A nanobody on the helical face of Cmr5

The target is Cmr5, a bacterial protein of the type III-B CRISPR system. The binder is a nanobody whose three variable loops (CDR1 to CDR3) and part of its framework cover a patch formed by target helices. Residues are numbered sequentially along each chain shown.

Target sequence: MTREQRRAKSTFERVSQHQGKEKTWRDQYGGMAHKIPVLVRQAGLAQTLAFVESRGKDPHRMLLADLAKTVELSKDALLKQSREAPLGEYLRLTREVLAVAQWYKRFAQSVLDVEAGAEE

Parent sequence at the outset: QVQLQESGGGLVQPGGSLRLSCAASGSISGDSVMGWYRQAPGKQREPVAISLSEDFEGYAEPVKGRFTISRDNAQNKVYLQMNSLKPEDTAVYYCWLFIPRRNTESWGQGTQVTVSS

Modelled complex:
């Protein structure tokens, strides 16, 4: 199984655990999942993760936890590395988070029925 | 542009089996993700299974051990073998295709599965 296949499988399974949530919860989780790839490209990994955490709602915290687990880190480790890693590690982590975040965006749409622009 | 067409739905008694097929109109690359989703009347669409390759798949919890997804990349098809069917499996089943390199998603028109005595 390739690395992308592992990411897709892990993301599908984690996002599917939320399919029974109420619409407001799903919109907050999925709406943020749609934004993370753009935010990382425009503002960088550290600022994006800090932004998502600062929103403070349970769906956003769950999205951070899910994303961290998919890149094989705890949420605290992901946040810490995004602030403190040497440049080479930071850039590698950024690419990995972007790749995983695209799967979260995709499955937010197909699994949770949340389109881009949903109120997060 | 890839068009998806489901077949194999129908009426079946509880405990019965059905096999769904989905044909894609274009070439399916090895990096394509195919899957099945379902929607019962008045309910939200929910995931059933995805196929990451001919050998790797993922399942939603309610169908694990009862449903098997498979794919044939040479024939551009994906299948869903549904065993031990229950009334709660009654839904329209949709074929789904995602091509990561093109960031494109396609849905089939759906096939009705009804599990009833």
């Amino acid at each position: 199984m390739t690395r992308e296949q592992r990411r897709a499988k892990s993301t599908f399974e984690r996002v599917s655990q939320h399919q029974g949530k109420e619409k407001t919860w799903r919109d907050q989780y999925g709406g943020m999942a749609h934004k993370i790839p753009v935010l990382v490209r425009q503002a960088g990994l550290a600022q994006t993760l800090a932004f998502v955490e600062s929103r403070g709602k349970d769906p956003h915290r769950m999205l951070l936890a899910d994303l961290a687990k998919t890149v094989e880190l705890s949420k605290d480790a992901l946040l810490k590395q995004s602030r403190e890693a040497p440049l080479g590690e930071y850039l590698r982590l950024t690419r990995e988070v972007l790749a995983v975040a695209q799967w979260y965006k995709r499955f937010a749409q197909s699994v949770l029925d949340v389109e881009a622009g949903a109120e997060e | 542009q890839v068009q998806l067409q489901e077949s194999g739905g129908g009426l079946v008694q509880p405990g019965g089996s059905l096999r769904l097929s989905c044909a894609a109109s274009g070439s399916i690359s090895g990096d394509s993700v195919m899957g099945w989703y379902r929607q019962a009347p008045g309910k939200q669409r929910e995931p059933v299974a995805i196929s990451l390759s001919e050998d790797f798949e993922g399942y939603a919890e309610p169908v694990k051990g009862r449903f098997t997804i498979s794919r044939d990349n040479a024939q551009n098809k994906v299948y869903l073998q549904m065993n031990s069917l229950k009334p709660e499996d009654t839904a329209v089943y949709y074929c789904w295709l995602f091509i990561p390199r093109r960031n494109t998603e396609s849905w089939g028109q759906g096939t009705q599965v009804t599990v009833s005595s």

On the target, W103, R106, F107 and S110 face the binder's CDR3, while M1, Q5, K9 and F12 lie under CDR2. The patch mixes greasy and aromatic side chains with positive charge. Binder framework residues frame it: Y37 and W107 pack on S110, P47 on F12, and R45 forms a salt bridge with D113. Structures and outcomes alike are computed with a model that scores the interface; nothing here is measured.

The first candidate carries I50L, F98W, N103Y and E105T. In the parent sequence I50 (CDR2) packs on target F12, F98 (CDR3) on W103 and R106, N103 hydrogen-bonds to R106, and E105 pairs with R106 and Q109. In comparison to the parent, this binder shows a large predicted loss of affinity, and the parent stands. The model finds no placement it trusts, so the contacts cannot say which edit is at fault.

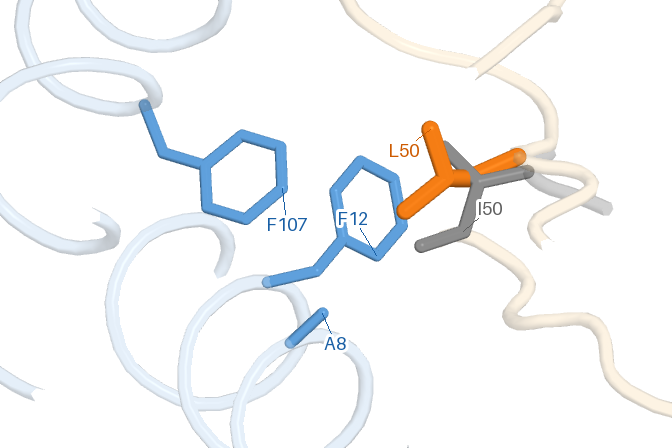
Edit I50L, with the old side chain in gray, the new one in orange and target residues A8, F12 and F107 in blue. Only one of the repeated predictions is pictured each time, with dashes for its possible hydrogen bonds; a bond that most other predictions lack is treated as absent in the text.

Next come L52E, F56L, F98Y and E105I. L52 (CDR2) packs on target Q5 and K9, and F56 on M1; F98 and E105 hold the contacts already described. Summed up in a word, the set is worse, and by a wide predicted margin, so the parent is kept. The pose is again unreliable. L52E may contribute by putting a charge where a greasy side chain packed.

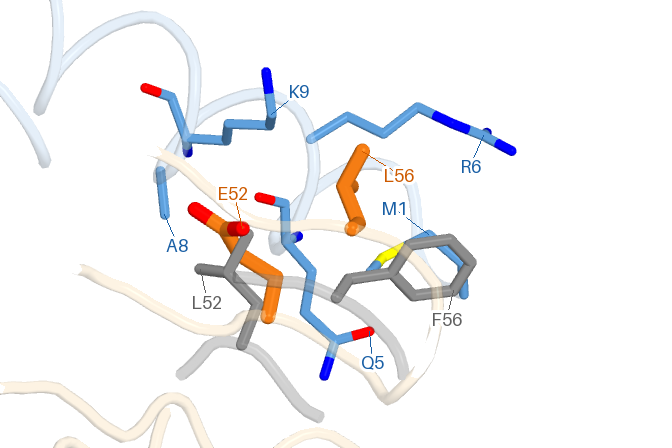
Edits L52E and F56L beside target residues M1, Q5, R6, A8 and K9.

A single edit follows, G58R. G58, in CDR2, only grazes target K9 and F12. Predicted binding after G58R deteriorates badly, and the parent sequence is unchanged. No dependable pose emerges; a long, charged side chain is probably too bulky where glycine sat close to the target.

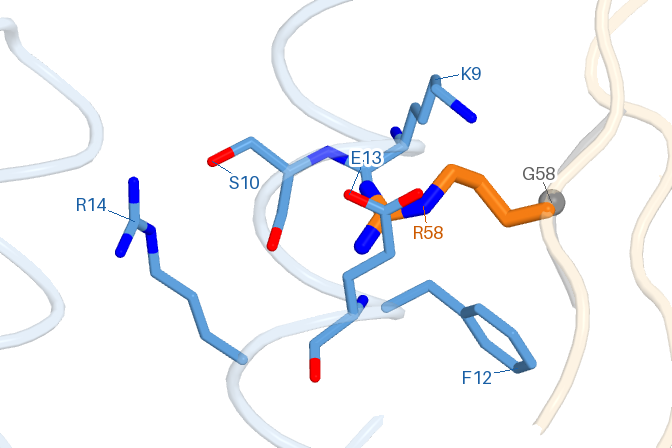
Edit G58R laid onto the earlier design's pose, near target residues K9, S10, F12, E13 and R14.

The next candidate pairs I50L with P100Y. I50 packs on target F12, and P100 (CDR3) on W103. With both edits present, the binder's hold on the target is predicted to loosen greatly, and the parent remains. The model offers no trustworthy arrangement, and the contacts do not explain the loss or divide it between the two edits.

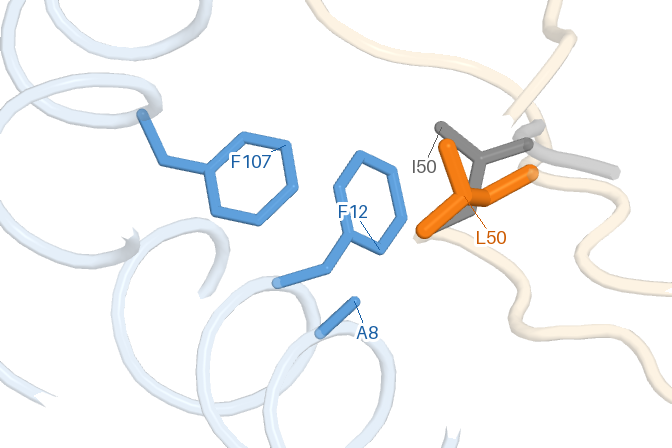
Edit I50L near target residues A8, F12 and F107.

E57I and F98H are tried together. E57 (CDR2) makes a hydrogen bond to target K9 through its backbone, and F98 packs on W103 and R106. In this variant the predicted hold on the target is far weaker, so the parent stays. The interface is not confidently placed. Histidine's smaller, more polar ring may suit the W103 contact less well, though E57I could also matter.

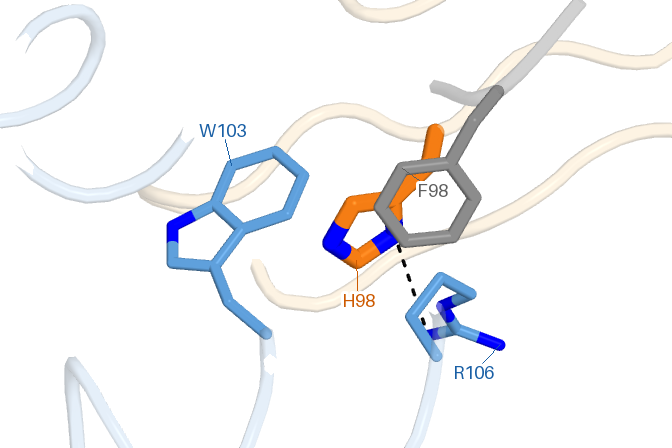
Edit F98H near target residues W103 and R106.

L52H stands alone. L52 packs on target Q5 and K9. In comparison to the parent, the L52H binder shows about the same predicted affinity and is not carried forward. H52 still packs on Q5, and binder F56 now reaches Q5 too, while Q44 loses its hydrogen bond to R26. The retained and added packing plausibly offsets what is lost.

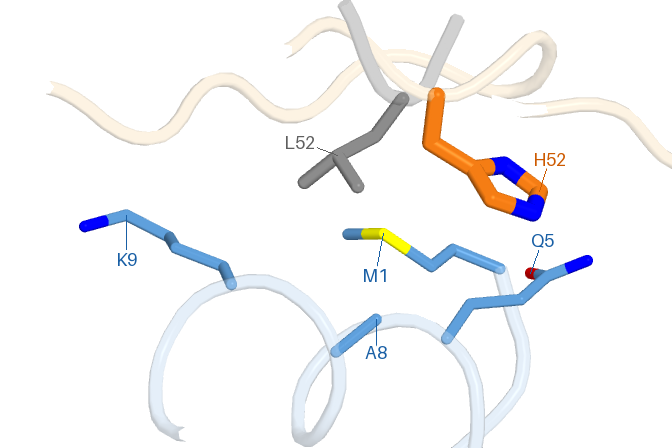
Edit L52H near target residues M1, Q5, A8 and K9.

The next candidate combines F98Y and N103D. F98 packs on target W103 and R106, and N103 hydrogen-bonds to R106. In a word, the pair is better, with a large predicted gain, and it becomes the parent sequence. Y98 keeps both packing contacts, while D103 forms salt bridges with K105 and R106. Negative charge facing two positive residues is a likely reason, but the edits are not separated.

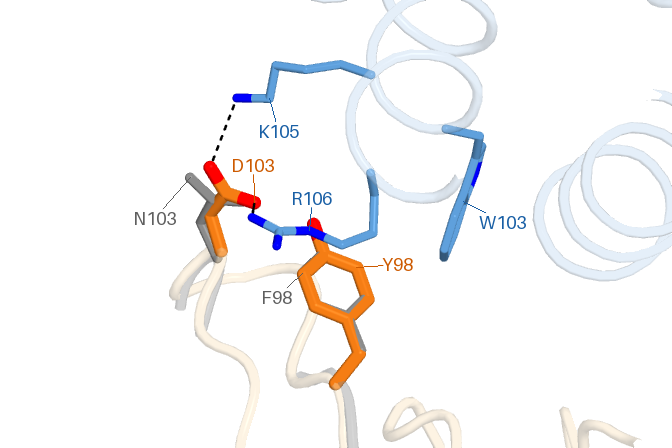
Edits F98Y and N103D near target residues W103, K105 and R106.

I50M and P100R come next. I50 packs on target F12, and P100 on W103. Predicted binding after these edits deteriorates severely, and the parent is retained. Yet M50 packs on F12 and F107, and R100 keeps W103 while gaining a salt bridge with E4 and a hydrogen bond to the backbone of A99. These contacts do not explain the loss.

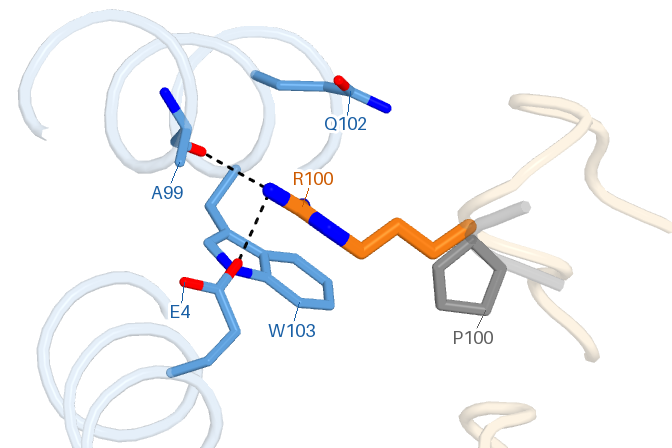
Edit P100R near target residues E4, A99, Q102 and W103.

Four edits follow: L52I, F56V, E57T and P100R. In the current parent, L52 packs on target Q5, A8 and K9 and has a backbone hydrogen bond to Q5; F56 packs on M1, Q5, R6 and K9; E57 has its backbone bond to K9; P100 packs on W103. With these edits present, the hold on the target is predicted to tighten plainly, and all four are carried forward. I52 and V56 keep most of the packing, T57 keeps the backbone bond, and R100 again reaches E4, A99 and W103. The opposite charges of R100 and E4 may help, but no single edit can be credited.

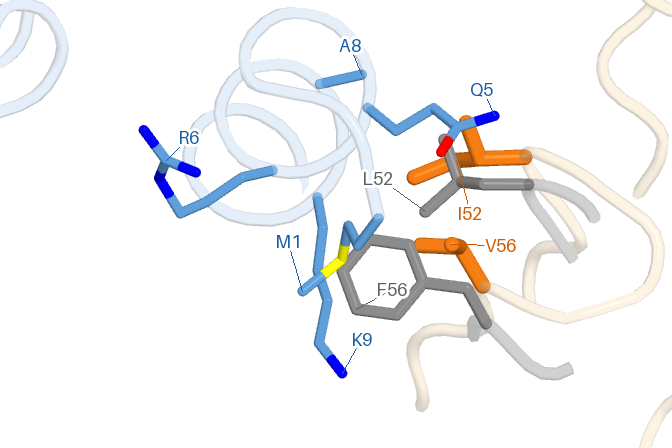
Edits L52I and F56V near target residues M1, Q5, R6, A8 and K9.

Y98R is tested alone. Y98 packs on target W103 and R106. In this variant the predicted hold is far weaker, and the parent stands. R98 loses W103 and sits near R106, and binder W96 loses its packing on R106 and F107. Like charges facing each other, with an aromatic ring gone, probably account for much of this.

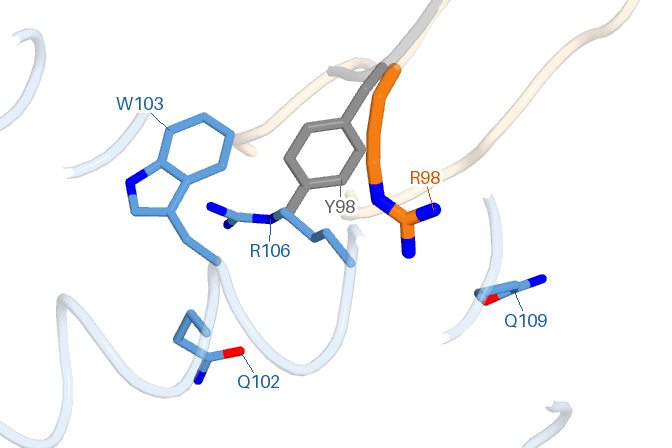
Edit Y98R near target residues Q102, W103, R106 and Q109.

G58E and D103S form the next candidate. G58 only brushes target F12, while D103 forms salt bridges with K105 and R106 and a backbone hydrogen bond to R106. In comparison to the parent, this binder shows a large predicted loss of affinity and is set aside. The pose is not reliable. Serine has no charge to offer K105 and R106, a likely handicap, but G58E may share the blame.

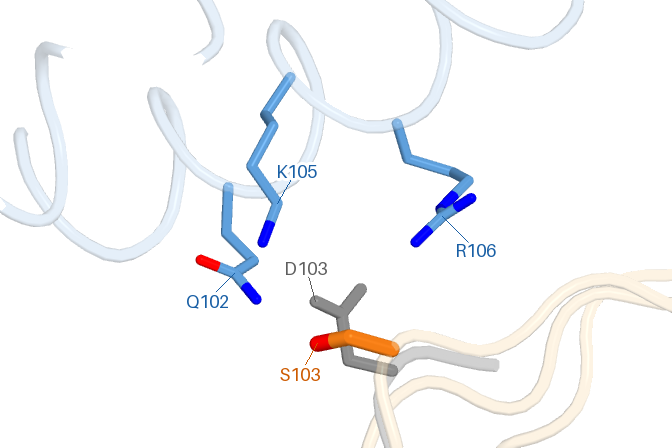
Edit D103S laid onto the earlier design's pose, near target residues Q102, K105 and R106.

I52D, S53R, W96V and R100K are made together. I52 packs on target Q5, A8 and K9; S53 scarcely meets Q5; W96 (CDR3) packs on R106, F107 and S110; R100 holds E4, A99 and W103. The word here is worse, by a large predicted margin, and the parent is kept. No new contacts can be read with confidence. Valine is smaller than tryptophan and not aromatic, so W96V may cost packing, but the four effects are entangled.

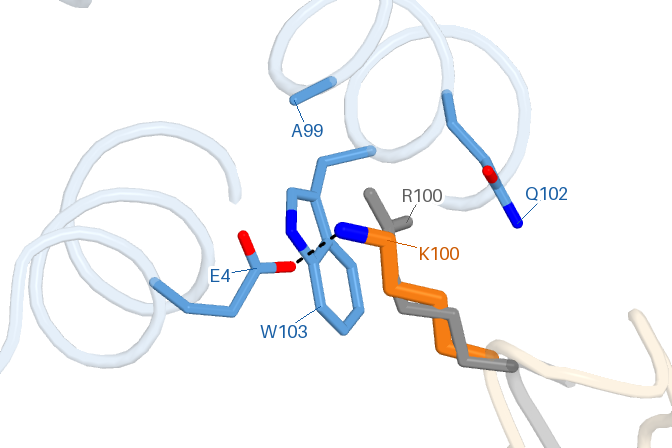
Edit R100K near target residues E4, A99, Q102 and W103.

T57Y is joined to Y98R. T57 has a backbone hydrogen bond to target K9, and Y98 packs on W103 and R106. Predicted binding after both edits deteriorates sharply, leaving the parent in place. Y57 keeps the backbone bond, but R98 again loses W103 and crowds R106 with like charge, as R100 now does too. That repulsion is the likelier cause, since Y98R alone fares equally badly.

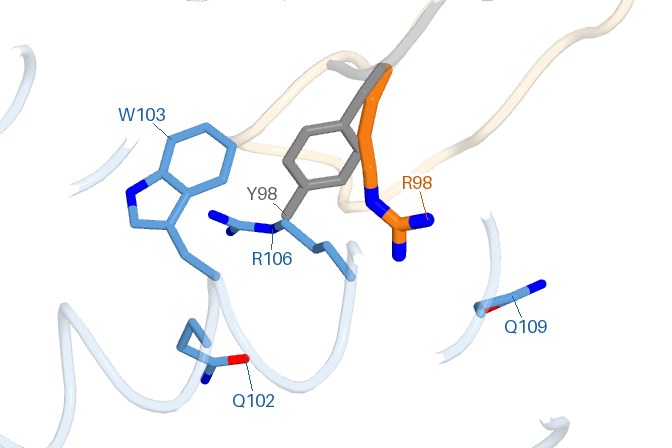
Edit Y98R, from the pair with T57Y, near target residues Q102, W103, R106 and Q109.

R100Q is a single edit. R100 forms a salt bridge with target E4, hydrogen-bonds to the backbone of A99 and packs on W103. With Q100 present, the hold on the target is predicted to stay about the same, and the parent remains. Q100 still hydrogen-bonds to E4 and packs on W103, which may be enough.

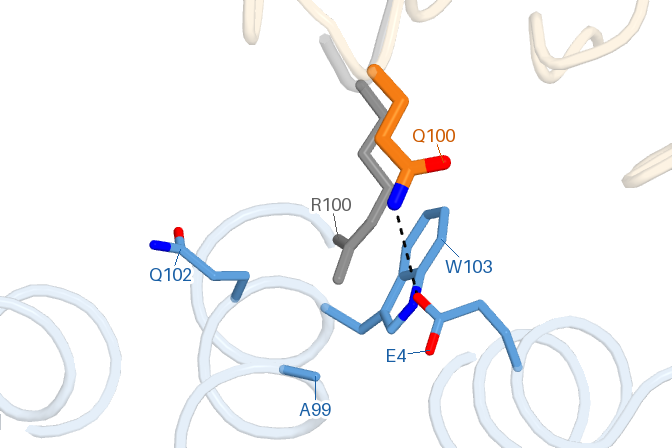
Edit R100Q near target residues E4, A99, Q102 and W103.

I50Y, T57D, Y98Q and R100W are combined. I50 now packs on target F12 and F107, T57 holds K9 through its backbone, Y98 packs on W103 and R106, and R100 touches E4, A99 and W103. In this variant the predicted hold is far weaker, so the parent persists. The model settles on no reliable pose. Y98Q removes an aromatic ring, a plausible part of the loss, but the other edits cannot be cleared.

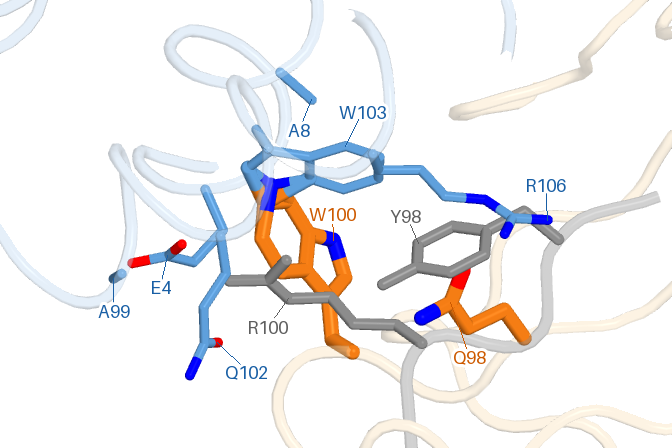
Edits R100W and Y98Q near target residues E4, A8, A99, Q102, W103 and R106.

D31R and R100P come next. D31 (CDR1) has no steady contact with the target, and R100 holds E4, A99 and W103. In comparison to the parent, this binder shows roughly equal predicted affinity and is not adopted. R31 also finds no steady partner, and P100 keeps only W103. That shared packing may matter more than the polar contacts.

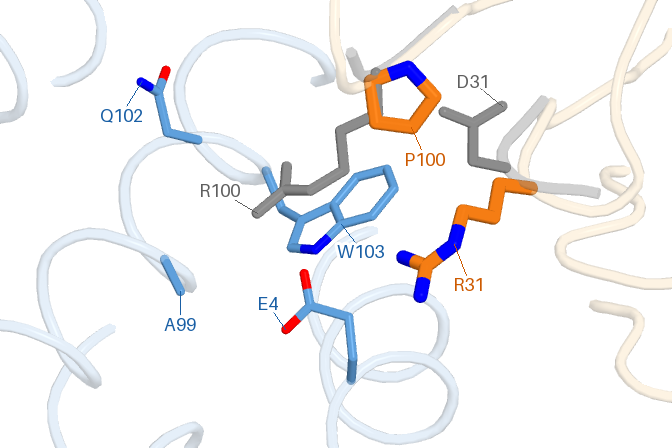
Edits R100P and D31R near target residues E4, A99, Q102 and W103.

I52S is tried alone. I52 packs on target Q5, A8 and K9. In a word it is neutral by prediction, and the parent stays. S52 touches only Q5, and I50 loses F107, but binder E54 now packs on Q5 and Y59 gains a backbone hydrogen bond to E13. These gains may offset the smaller side chain.

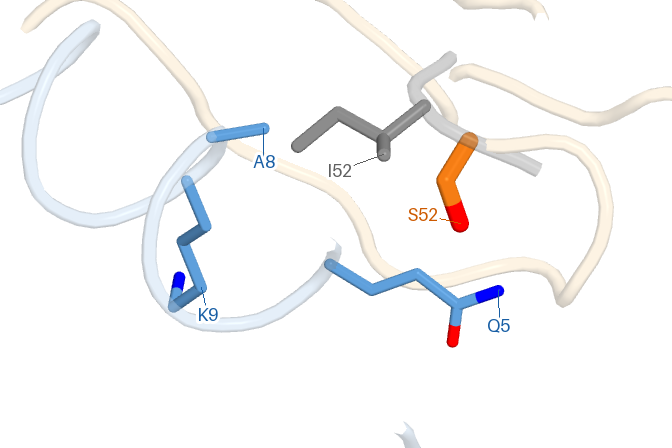
Edit I52S near target residues Q5, A8 and K9.

Y59H and E105Q are paired. Y59 (CDR2) merely grazes target F12, while E105 forms a salt bridge with R106 and a hydrogen bond to Q109. Predicted binding after the edits remains comparable, and the parent is unchanged. H59 has no steady contact, Q105 lies only loosely against Q109 and S110, and P47 loses Q19. The contacts alone would suggest a loss, so they do not explain the result.

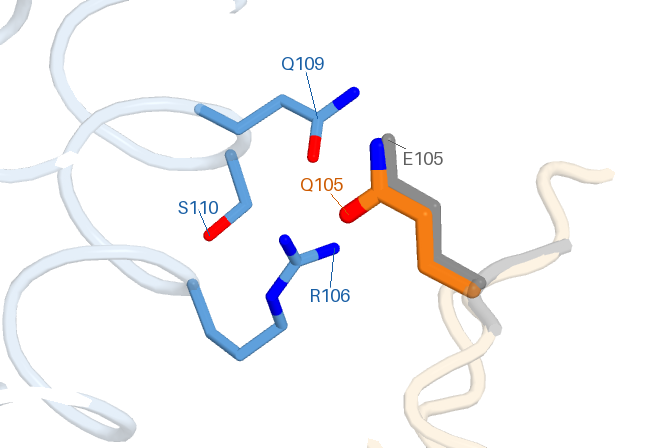
Edit E105Q near target residues R106, Q109 and S110.

G58A is a single edit at a position where glycine only skims target F12. With A58 present, the hold on the target is predicted to tighten plainly, and the edit is carried forward. A58 packs on F12, although V56 gives up K9. The small nonpolar methyl group probably adds contact without much bulk.

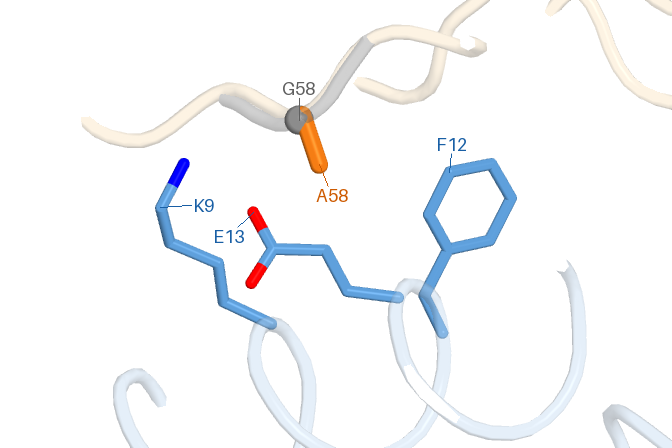
Edit G58A near target residues K9, F12 and E13.

The overall best by prediction is therefore the parent sequence with F98Y, N103D, L52I, F56V, E57T, P100R and G58A, expected to bind far better than the sequence at the outset.

Best sequence: QVQLQESGGGLVQPGGSLRLSCAASGSISGDSVMGWYRQAPGKQREPVAISISEDVTAYAEPVKGRFTISRDNAQNKVYLQMNSLKPEDTAVYYCWLYIRRRDTESWGQGTQVTVSS

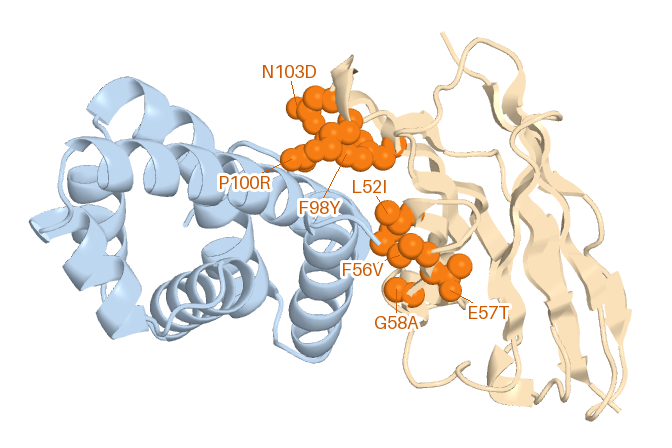
The whole complex, target in pale blue and binder in pale orange, with side chains that differ from the starting sequence as orange spheres.

The predictions favor a binder that meets this target with an aromatic side chain at position 98, against W103 and R106. Tyrosine sits there in the best sequence, and arginine is the clearest thing to avoid, since it fails alone. Position 103 appears to want negative charge toward K105 and R106, though aspartate was never tested by itself. Position 58 wants something very small: alanine helps alone and arginine hurts alone, while glutamate fails only in company.

Position 50 is best left as isoleucine against F12; leucine, methionine and tyrosine all appear in losing sets, though never alone. Position 52 is forgiving, accepting isoleucine, histidine or serine, but both sets that place an acid there fail. Position 100 tolerates arginine, glutamine and probably proline, so its bond to E4 seems optional while packing on W103 persists. Position 57 reaches K9 through its backbone, which leaves its side chain less constrained. Tryptophan at 96 is worth keeping for its packing on R106, F107 and S110, though its one replacement came among other edits. Glutamate at 105 looks less essential than its contacts suggest, because glutamine there, paired with Y59H, costs little by prediction.